The target is a putative transcriptional regulator from Streptococcus merionis, possibly just one domain of it.

Target sequence: MKKENLTTFIASRIRTLRKEKRYSQEKLAVDSGLDPRYVNKFENGRYNARLETIDKLLETLETSYSEFFQFDLQINQRELNQLLQILSEMPEEEQHEKLKAILTLLKS

Starting nanobody, numbered sequentially along the chain: QVQLVESGGGSVQAGGSLRLSCAASGSISSFRRIGWYRQAPGKQRELVAAIFSDGTTGYADFVKGRFTISRDNAKNTVYLQMNSLKPEDTAVYYCKASRLSPDDFRSFVRYWGQGTQVTVSS

A model of the two together, with the target as the first chain:
Amino acid sequence: MKKENLTTFIASRIRTLRKEKRYSQEKLAVDSGLDPRYVNKFENGRYNARLETIDKLLETLETSYSEFFQFDLQINQRELNQLLQILSEMPEEEQHEKLKAILTLLKS
Amino acid sequence: QVQLVESGGGSVQAGGSLRLSCAASGSISSFRRIGWYRQAPGKQRELVAAIFSDGTTGYADFVKGRFTISRDNAKNTVYLQMNSLKPEDTAVYYCKASRLSPDDFRSFVRYWGQGTQVTVSS
Repeated sequence: MKKENLTTFIASRIRTLRKEKRYSQEKLAVDSGLDPRYVNKFENGRYNARLETIDKLLETLETSYSEFFQFDLQINQRELNQLLQILSEMPEEEQHEKLKAILTLLKS
Repeated sequence: QVQLVESGGGSVQAGGSLRLSCAASGSISSFRRIGWYRQAPGKQRELVAAIFSDGTTGYADFVKGRFTISRDNAKNTVYLQMNSLKPEDTAVYYCKASRLSPDDFRSFVRYWGQGTQVTVSS
């Protein structure tokens, strides 16, 4: 069995997000101010990255920590993430009203 | 709530130099990555150079040592020094700043300038 750990998880998430945003390994590395081969080596298990390096990669990919670590749901996360982003952009009073409406709909 | 204003563009002959400035209406120390992008007619906008708050820089391959990005936190300004300019460098140059939202760390906030034209004639 393949060993699973935090480094393997982070490498897999970087690879997924990089492909979604149509970055090559080299372009992501260079755009993040890293050695051109860094992302290739990291995704293939050759490095333990510093947290500061992960931050640079996430800033280049414009990915928040909550989007990156997505531990919570196995349900269609695309629509859930879209909903959460829309809610987070509105004032708290409006968020409350919308959430009450959503909960009412789901309980029916 | 942050405005970015580019300046320093203009027309120059091939081999010449220009220095672009990106002045921010707020403290640039709060942005962990600031970059210059360019867009030529009929092409997609592409990264030219980026600078991080720790001074780390990244450059597109086509720069080949001709451009230097720098920042001055006291002046809230990011610069792009462009040397050995070629006609292929003709484009509108944009400044972009981005960061995680400081209130909740759930979303990315992005600000773009309006752009400054650089024209390089042969």

All structures and outcomes here are computed predictions, and none has been confirmed by experiment.

## Step 1: binder position 108

Does the F108->Y variant lose affinity for the target?

No, predicted affinity is about the same. The tyrosine, in CDR3, lies against target E59, E62, T63 and S64, but the starting nanobody has no reliable placement to compare it with. The start remains the working design.

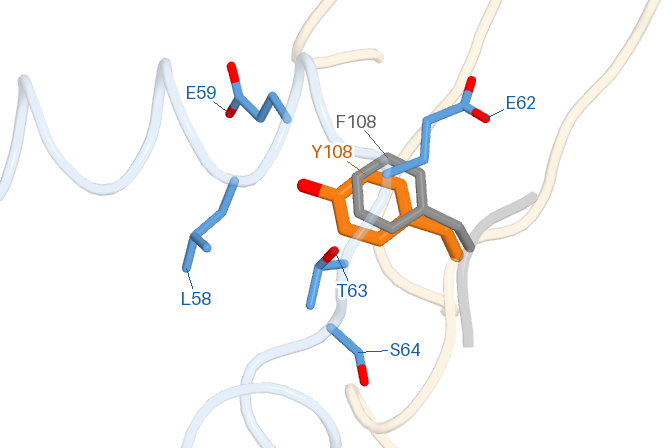
F108->Y beside target E59, E62, T63 and S64, with the old side chain gray, the new one orange and target residues blue. Here and below, any dashes link polar atoms that lie close in one sampled model; the description keeps to bonds found in a majority of the models.

## Step 2: binder position 58

Is there any binding benefit from G58->A?

Yes, a predicted benefit. The previously uncertain complex now takes a defined arrangement, with this CDR2 alanine resting against target D31. Its methyl group may fill a small gap while steadying a backbone that glycine leaves flexible. A58 enters the working design.

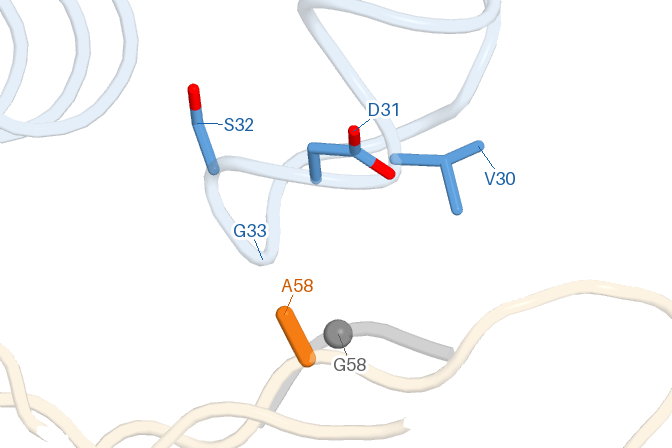
G58->A with target V30, D31, S32 and G33.

## Step 3: binder position 100

How does the L100->I variant fare compared with the working design?

It is predicted to fare about equally. Both CDR3 side chains lie against target S64 and Y65, as might be expected of similarly sized hydrocarbons. Binder I100 and F105 add backbone hydrogen bonds to target E59 and S66 respectively, but binder R32 loses its salt bridge to E59. Leucine stays.

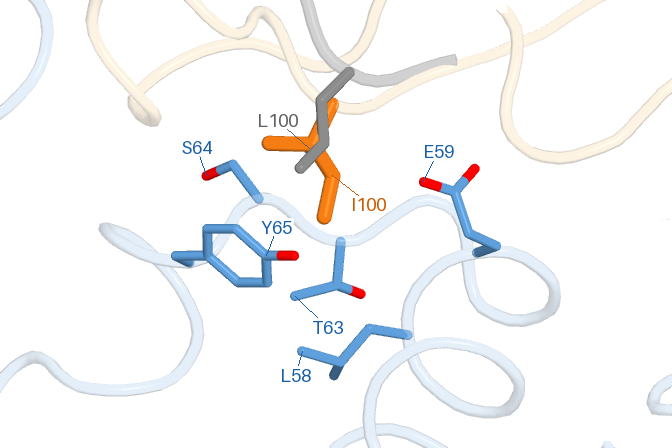
L100->I near target E59, S64 and Y65.

## Step 4: binder position 52

Quick check on F52->R: gain, loss or wash?

A large predicted loss. The CDR2 phenylalanine sits against target S32 and K56, whereas the arginine variant cannot be placed reliably. A flexible, charged side chain is probably a poor substitute for a flat, nonpolar ring here. F52 is retained.

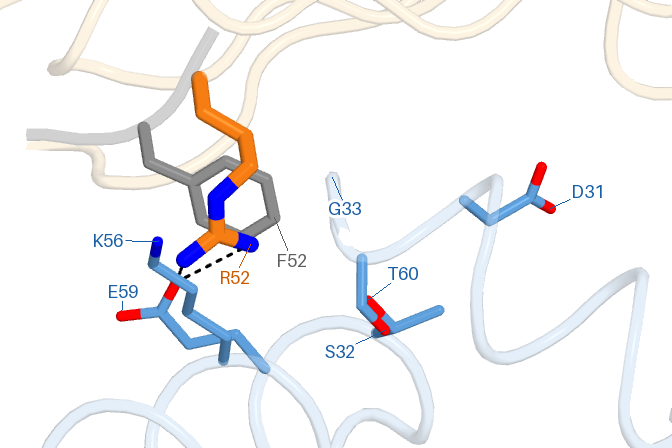
F52->R among target D31, S32, K56 and E59.

## Step 5: binder position 52

What is the binding consequence of F52->K?

Decline, and the predicted drop is steep. The ring's contacts with target S32 and K56 again give way to an uncertain complex. Lysine offers no broad face to rest on that surface, which may explain it. The replacement is dropped.

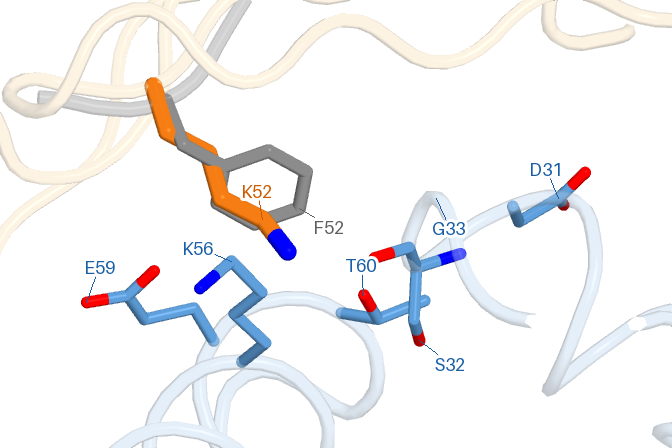
F52->K laid onto the earlier design's pose, near target S32, K56 and E59.

## Step 6: binder position 52

Could you tell me whether the F52->L variant loses or gains affinity?

It loses predicted affinity, though less than the charged variants. Leucine is nonpolar, yet it too leaves the placement unresolved, where phenylalanine met target S32 and K56. This suggests that the ring's shape matters along with its hydrophobicity. F52 stays.

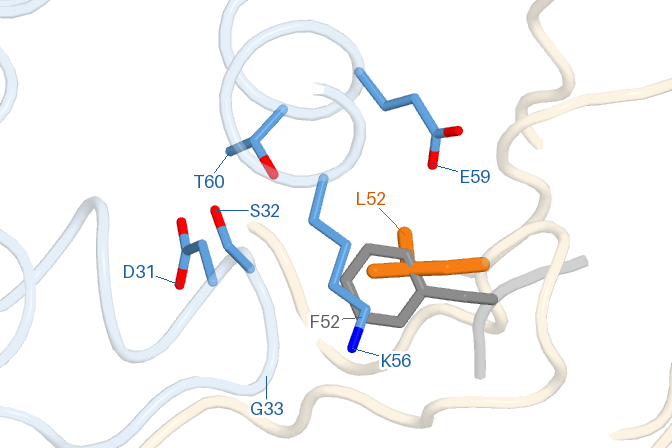
F52->L with target S32, K56, E59 and T60.

## Step 7: binder positions 98, 100 and 110

Does the S98->L + L100->F + R110->K variant lose affinity?

No, it gains predicted affinity. Within CDR3, L98 reaches target E59, where serine made no lasting contact. F100 keeps the contact with target Y65 but not S64, and K110 preserves arginine's salt bridge to target E62. Binder F108 also settles against target T63 and S64, while binder R32 loses a hydrogen bond to Y65.

Fuller nonpolar packing is a plausible cause, but no single replacement can be credited. All three are carried forward.

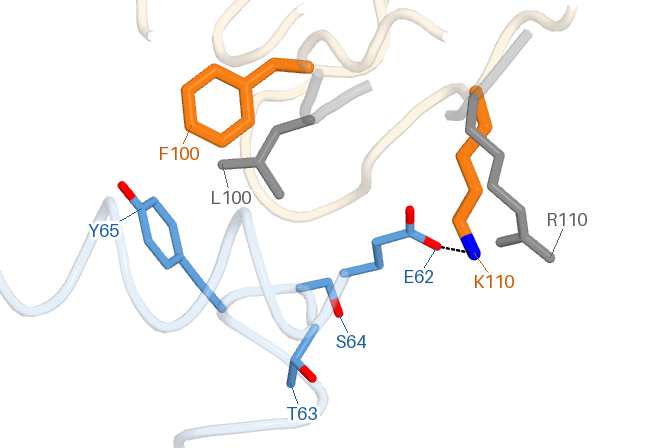
L100->F and R110->K with target E62, T63, S64 and Y65.

## Step 8: binder positions 52, 96 and 110

Any binding benefit from F52->Q + K96->H + K110->H?

None, it is a severe predicted liability. Q52 hydrogen-bonds to target T60 but abandons S32 and K56. The CDR3 histidines, which are shorter than lysine and mostly uncharged, forfeit both salt bridges to target E62. Binder R33 and Y37 engage E62 instead, evidently without making up the difference. The blame cannot be divided from this variant alone, and none of the three is kept.

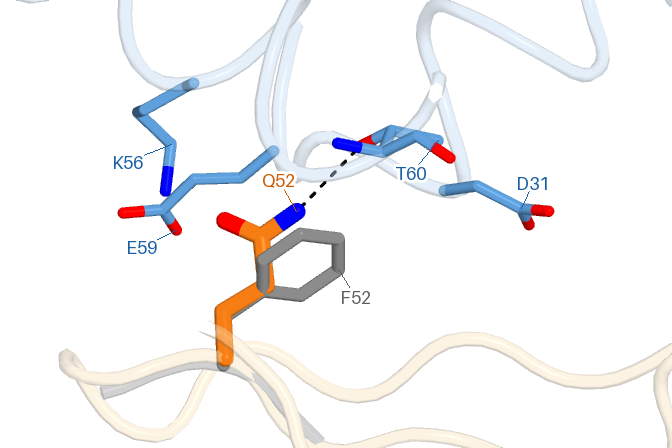
F52->Q near target D31, K56, E59 and T60, with the old binder laid onto the new pose.

## Step 9: binder position 32

How does R32->Y fare against the working design?

It fares worse in the prediction. The CDR1 arginine forms salt bridges with target D55 and E59, while tyrosine finds no consistent partner. Neighboring binder R33 also loses its hydrogen bond to the backbone of target D31. This acidic stretch of helix appears to favor a long, positive side chain, and R32 remains.

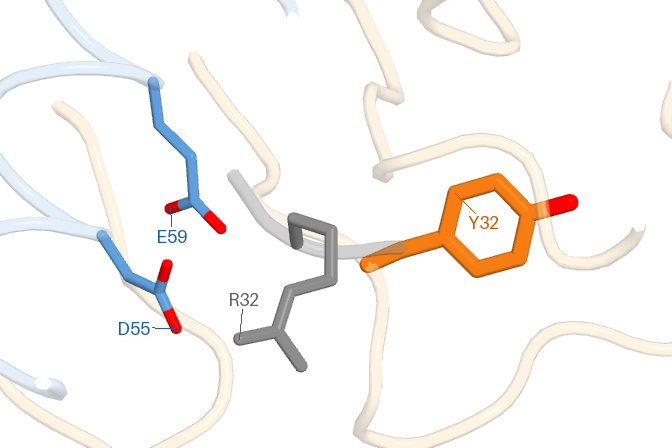
R32->Y with target D55 and E59.

## Step 10: binder position 107

Is S107->E a gain, a loss or a wash?

A predicted gain. The CDR3 serine only grazes target S64, but glutamate hydrogen-bonds to both S64 and S66. Binder R106 also gains a backbone-to-backbone bond with target S66. The longer side chain seems to reach hydroxyl groups that suit its carboxylate, helping to fasten the loop. E107 joins the working design.

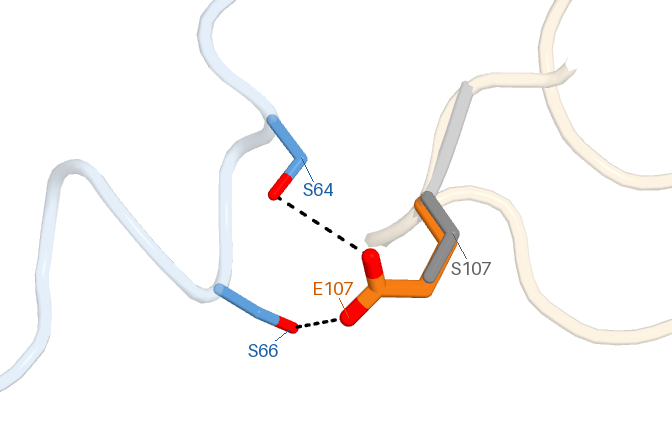
S107->E with target S64 and S66.

## Step 11: binder position 103

What is the binding consequence of D103->Y?

None, as far as the prediction shows. The CDR3 aspartate has no regular partner, and tyrosine reaches target M90 and P91, outside the main site. Added contact at the periphery apparently need not improve a design. D103 stays.

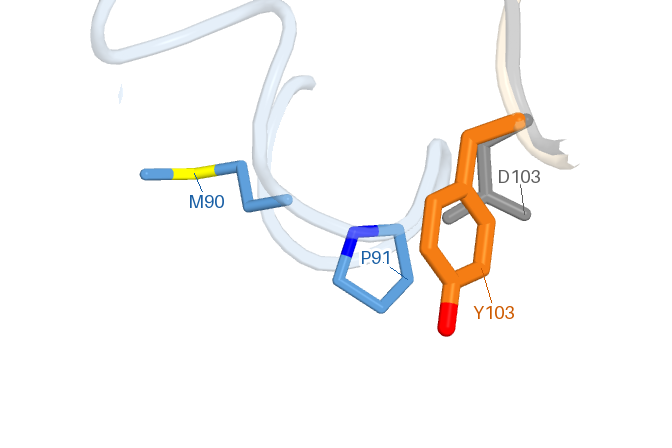
D103->Y near target M90 and P91, with the old binder laid onto the new pose.

## Step 12: binder positions 32, 106 and 108

Would you say the R32->K + R106->Q + F108->Y variant loses or gains affinity?

It loses a great deal of predicted affinity. K32 still touches target E59 but forms neither of arginine's salt bridges, despite its positive charge. Q106, in CDR3, retains the backbone pairing with target Y65 and S66 but loses further hydrogen bonds to S64 and S66. Y108 touches the same residues as phenylalanine. The lost polar bonds are the likeliest cause, though the replacements are not separated here. All are discarded.

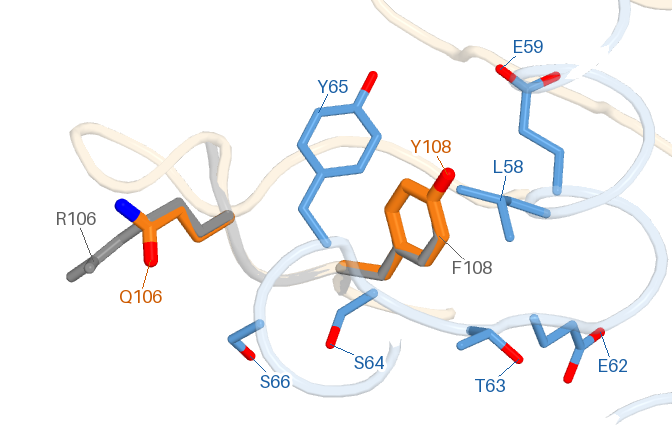
F108->Y and R106->Q along target E59, E62, S64, Y65 and S66.

## Step 13: binder position 52

Does the F52->Y variant lose affinity?

Yes, predicted affinity falls sharply. Tyrosine keeps the contacts with target S32 and K56, touches E59, and hydrogen-bonds to T60 and the backbone of D31. Those contacts do not explain the loss. Possibly, burying a hydroxyl in this spot costs more than its bonds repay. Phenylalanine is retained.

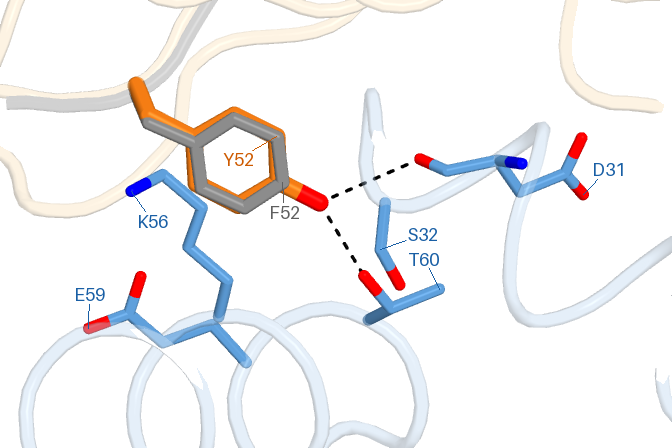
F52->Y among target D31, S32, K56, E59 and T60.

## Step 14: binder positions 58, 98 and 108

Is there a binding benefit from A58->P + L98->N + F108->Y?

No, the set is a major predicted liability. P58 touches target G33 as well as D31, while N98 keeps little of leucine's contact with target E59. Y108 hydrogen-bonds to E59 but leaves target T63. Elsewhere, binder R33 and E107 lose hydrogen bonds to target D31 and S64 respectively. Proline's rigidity or the added polarity could be responsible, and the working design is unchanged.

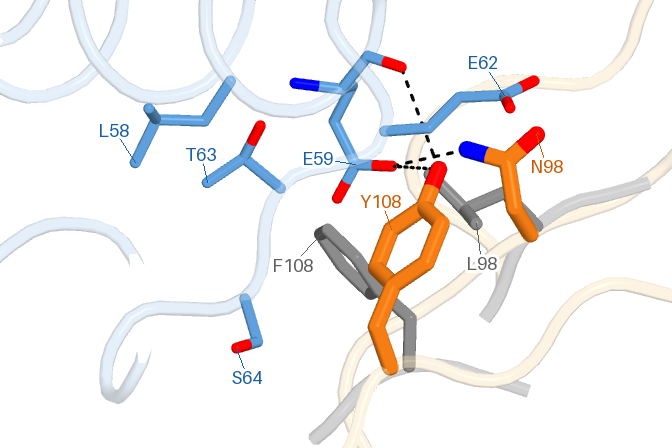
F108->Y and L98->N near target E59, E62, T63 and S64.

## Step 15: binder position 52

How does F52->Q fare on its own?

It is predicted to fare much worse. Glutamine trades the contacts with target S32 and K56 for hydrogen bonds to D31 and T60. Binder R33 shifts toward target E62, and framework L47 loses contact with target D31. The same shifts appear in step 8, so this replacement could account for much of that decline. F52 stays.

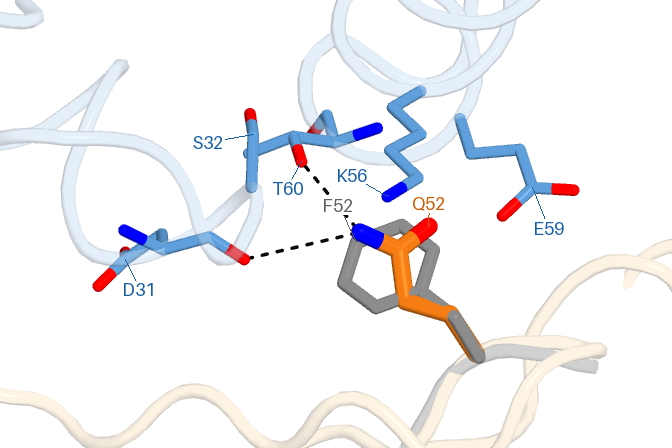
F52->Q near target D31, S32, K56 and T60, with the old binder laid onto the new pose.

## Step 16: binder position 58

A quick check on A58->N: gain, loss or wash?

Loss, and a large one in the prediction. Asparagine keeps alanine's contact with target D31 and adds a hydrogen bond to its backbone, so the local contacts do not account for the drop. The position may have room for a methyl group but accommodate a bulkier, polar amide poorly. A58 is kept.

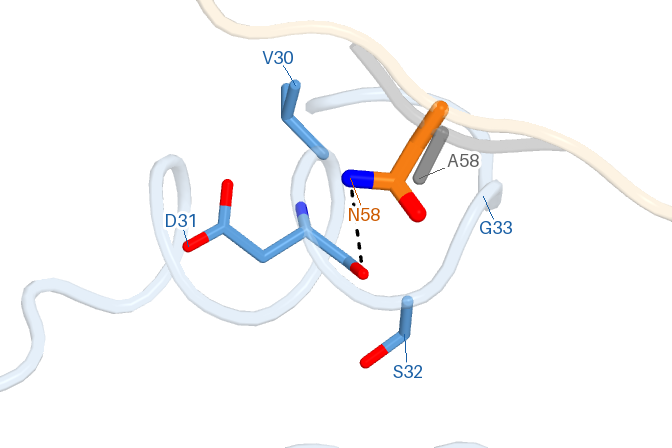
A58->N with target V30, D31, S32 and G33.

## Step 17: binder position 110

What does K110->R do to binding?

Nothing appreciable is predicted. Either residue forms a salt bridge with target E62, and arginine's extra hydrogen bond to the E62 backbone brings no clear advantage. This suggests that the gain in step 7 comes from L98, F100 or both. K110 stays.

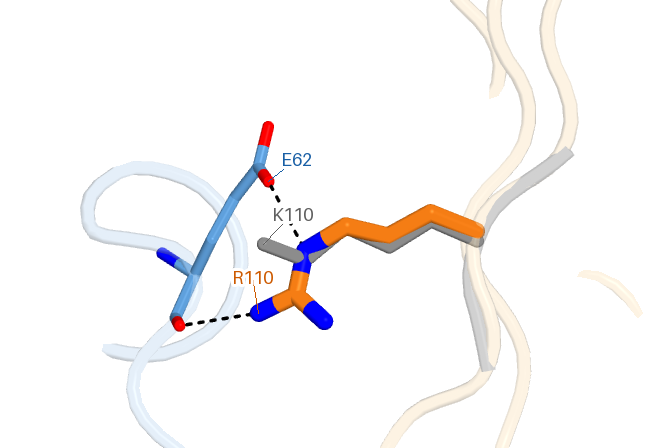
K110->R with target E62.

## Step 18: binder position 57

Could you tell me whether T57->Y loses or gains affinity?

It loses predicted affinity. Both side chains at this CDR2 position only brush target G33, so the effect is probably indirect. Binder T56 swaps its packing against target G33 and K56 for a hydrogen bond to K56, and binder D61 comes close to the like-charged target E26. Threonine is retained.

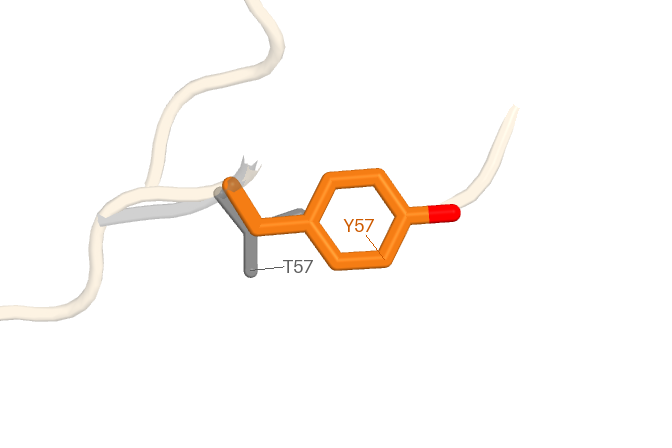
T57->Y, with no target residue close enough to be drawn.

## What the predictions favor

The best design comes from step 10 and carries G58->A + S98->L + L100->F + S107->E + R110->K. It is predicted to bind far better than the start, with moderate confidence in the modelled interface.

Final sequence: QVQLVESGGGSVQAGGSLRLSCAASGSISSFRRIGWYRQAPGKQRELVAAIFSDGTTAYADFVKGRFTISRDNAKNTVYLQMNSLKPEDTAVYYCKALRFSPDDFREFVKYWGQGTQVTVSS

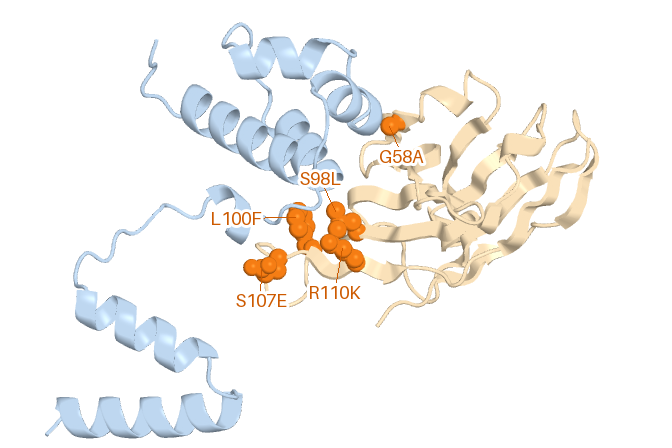
The final complex, with the target pale blue, the binder pale orange and the side chains that differ from the start as orange spheres.

The predictions favor long, positive side chains facing the target's acidic residues. Binder R32 pairs with target D55 and E59, while K96 and either lysine or arginine at 110 pair with target E62. Binder R33 holds the backbone of target D31, and binder D54 meets the positive target K56.

Between these charges, the favored side chains are nonpolar and closely fitted. Binder F52 against target S32 and K56 outperforms every alternative tried, and alanine is the best residue tried at 58, beside target D31. In CDR3, L98 and F108 cover target E59, and F100 and F105 meet target Y65. E107 and the backbone of R106 hydrogen-bond along target S64 to S66.

The changes to avoid are replacing the ring at binder position 52 or adding a hydroxyl to it, giving up R32, and putting larger side chains at 57 or 58. Extra hydrogen bonds or outlying contacts do not by themselves promise better predicted binding.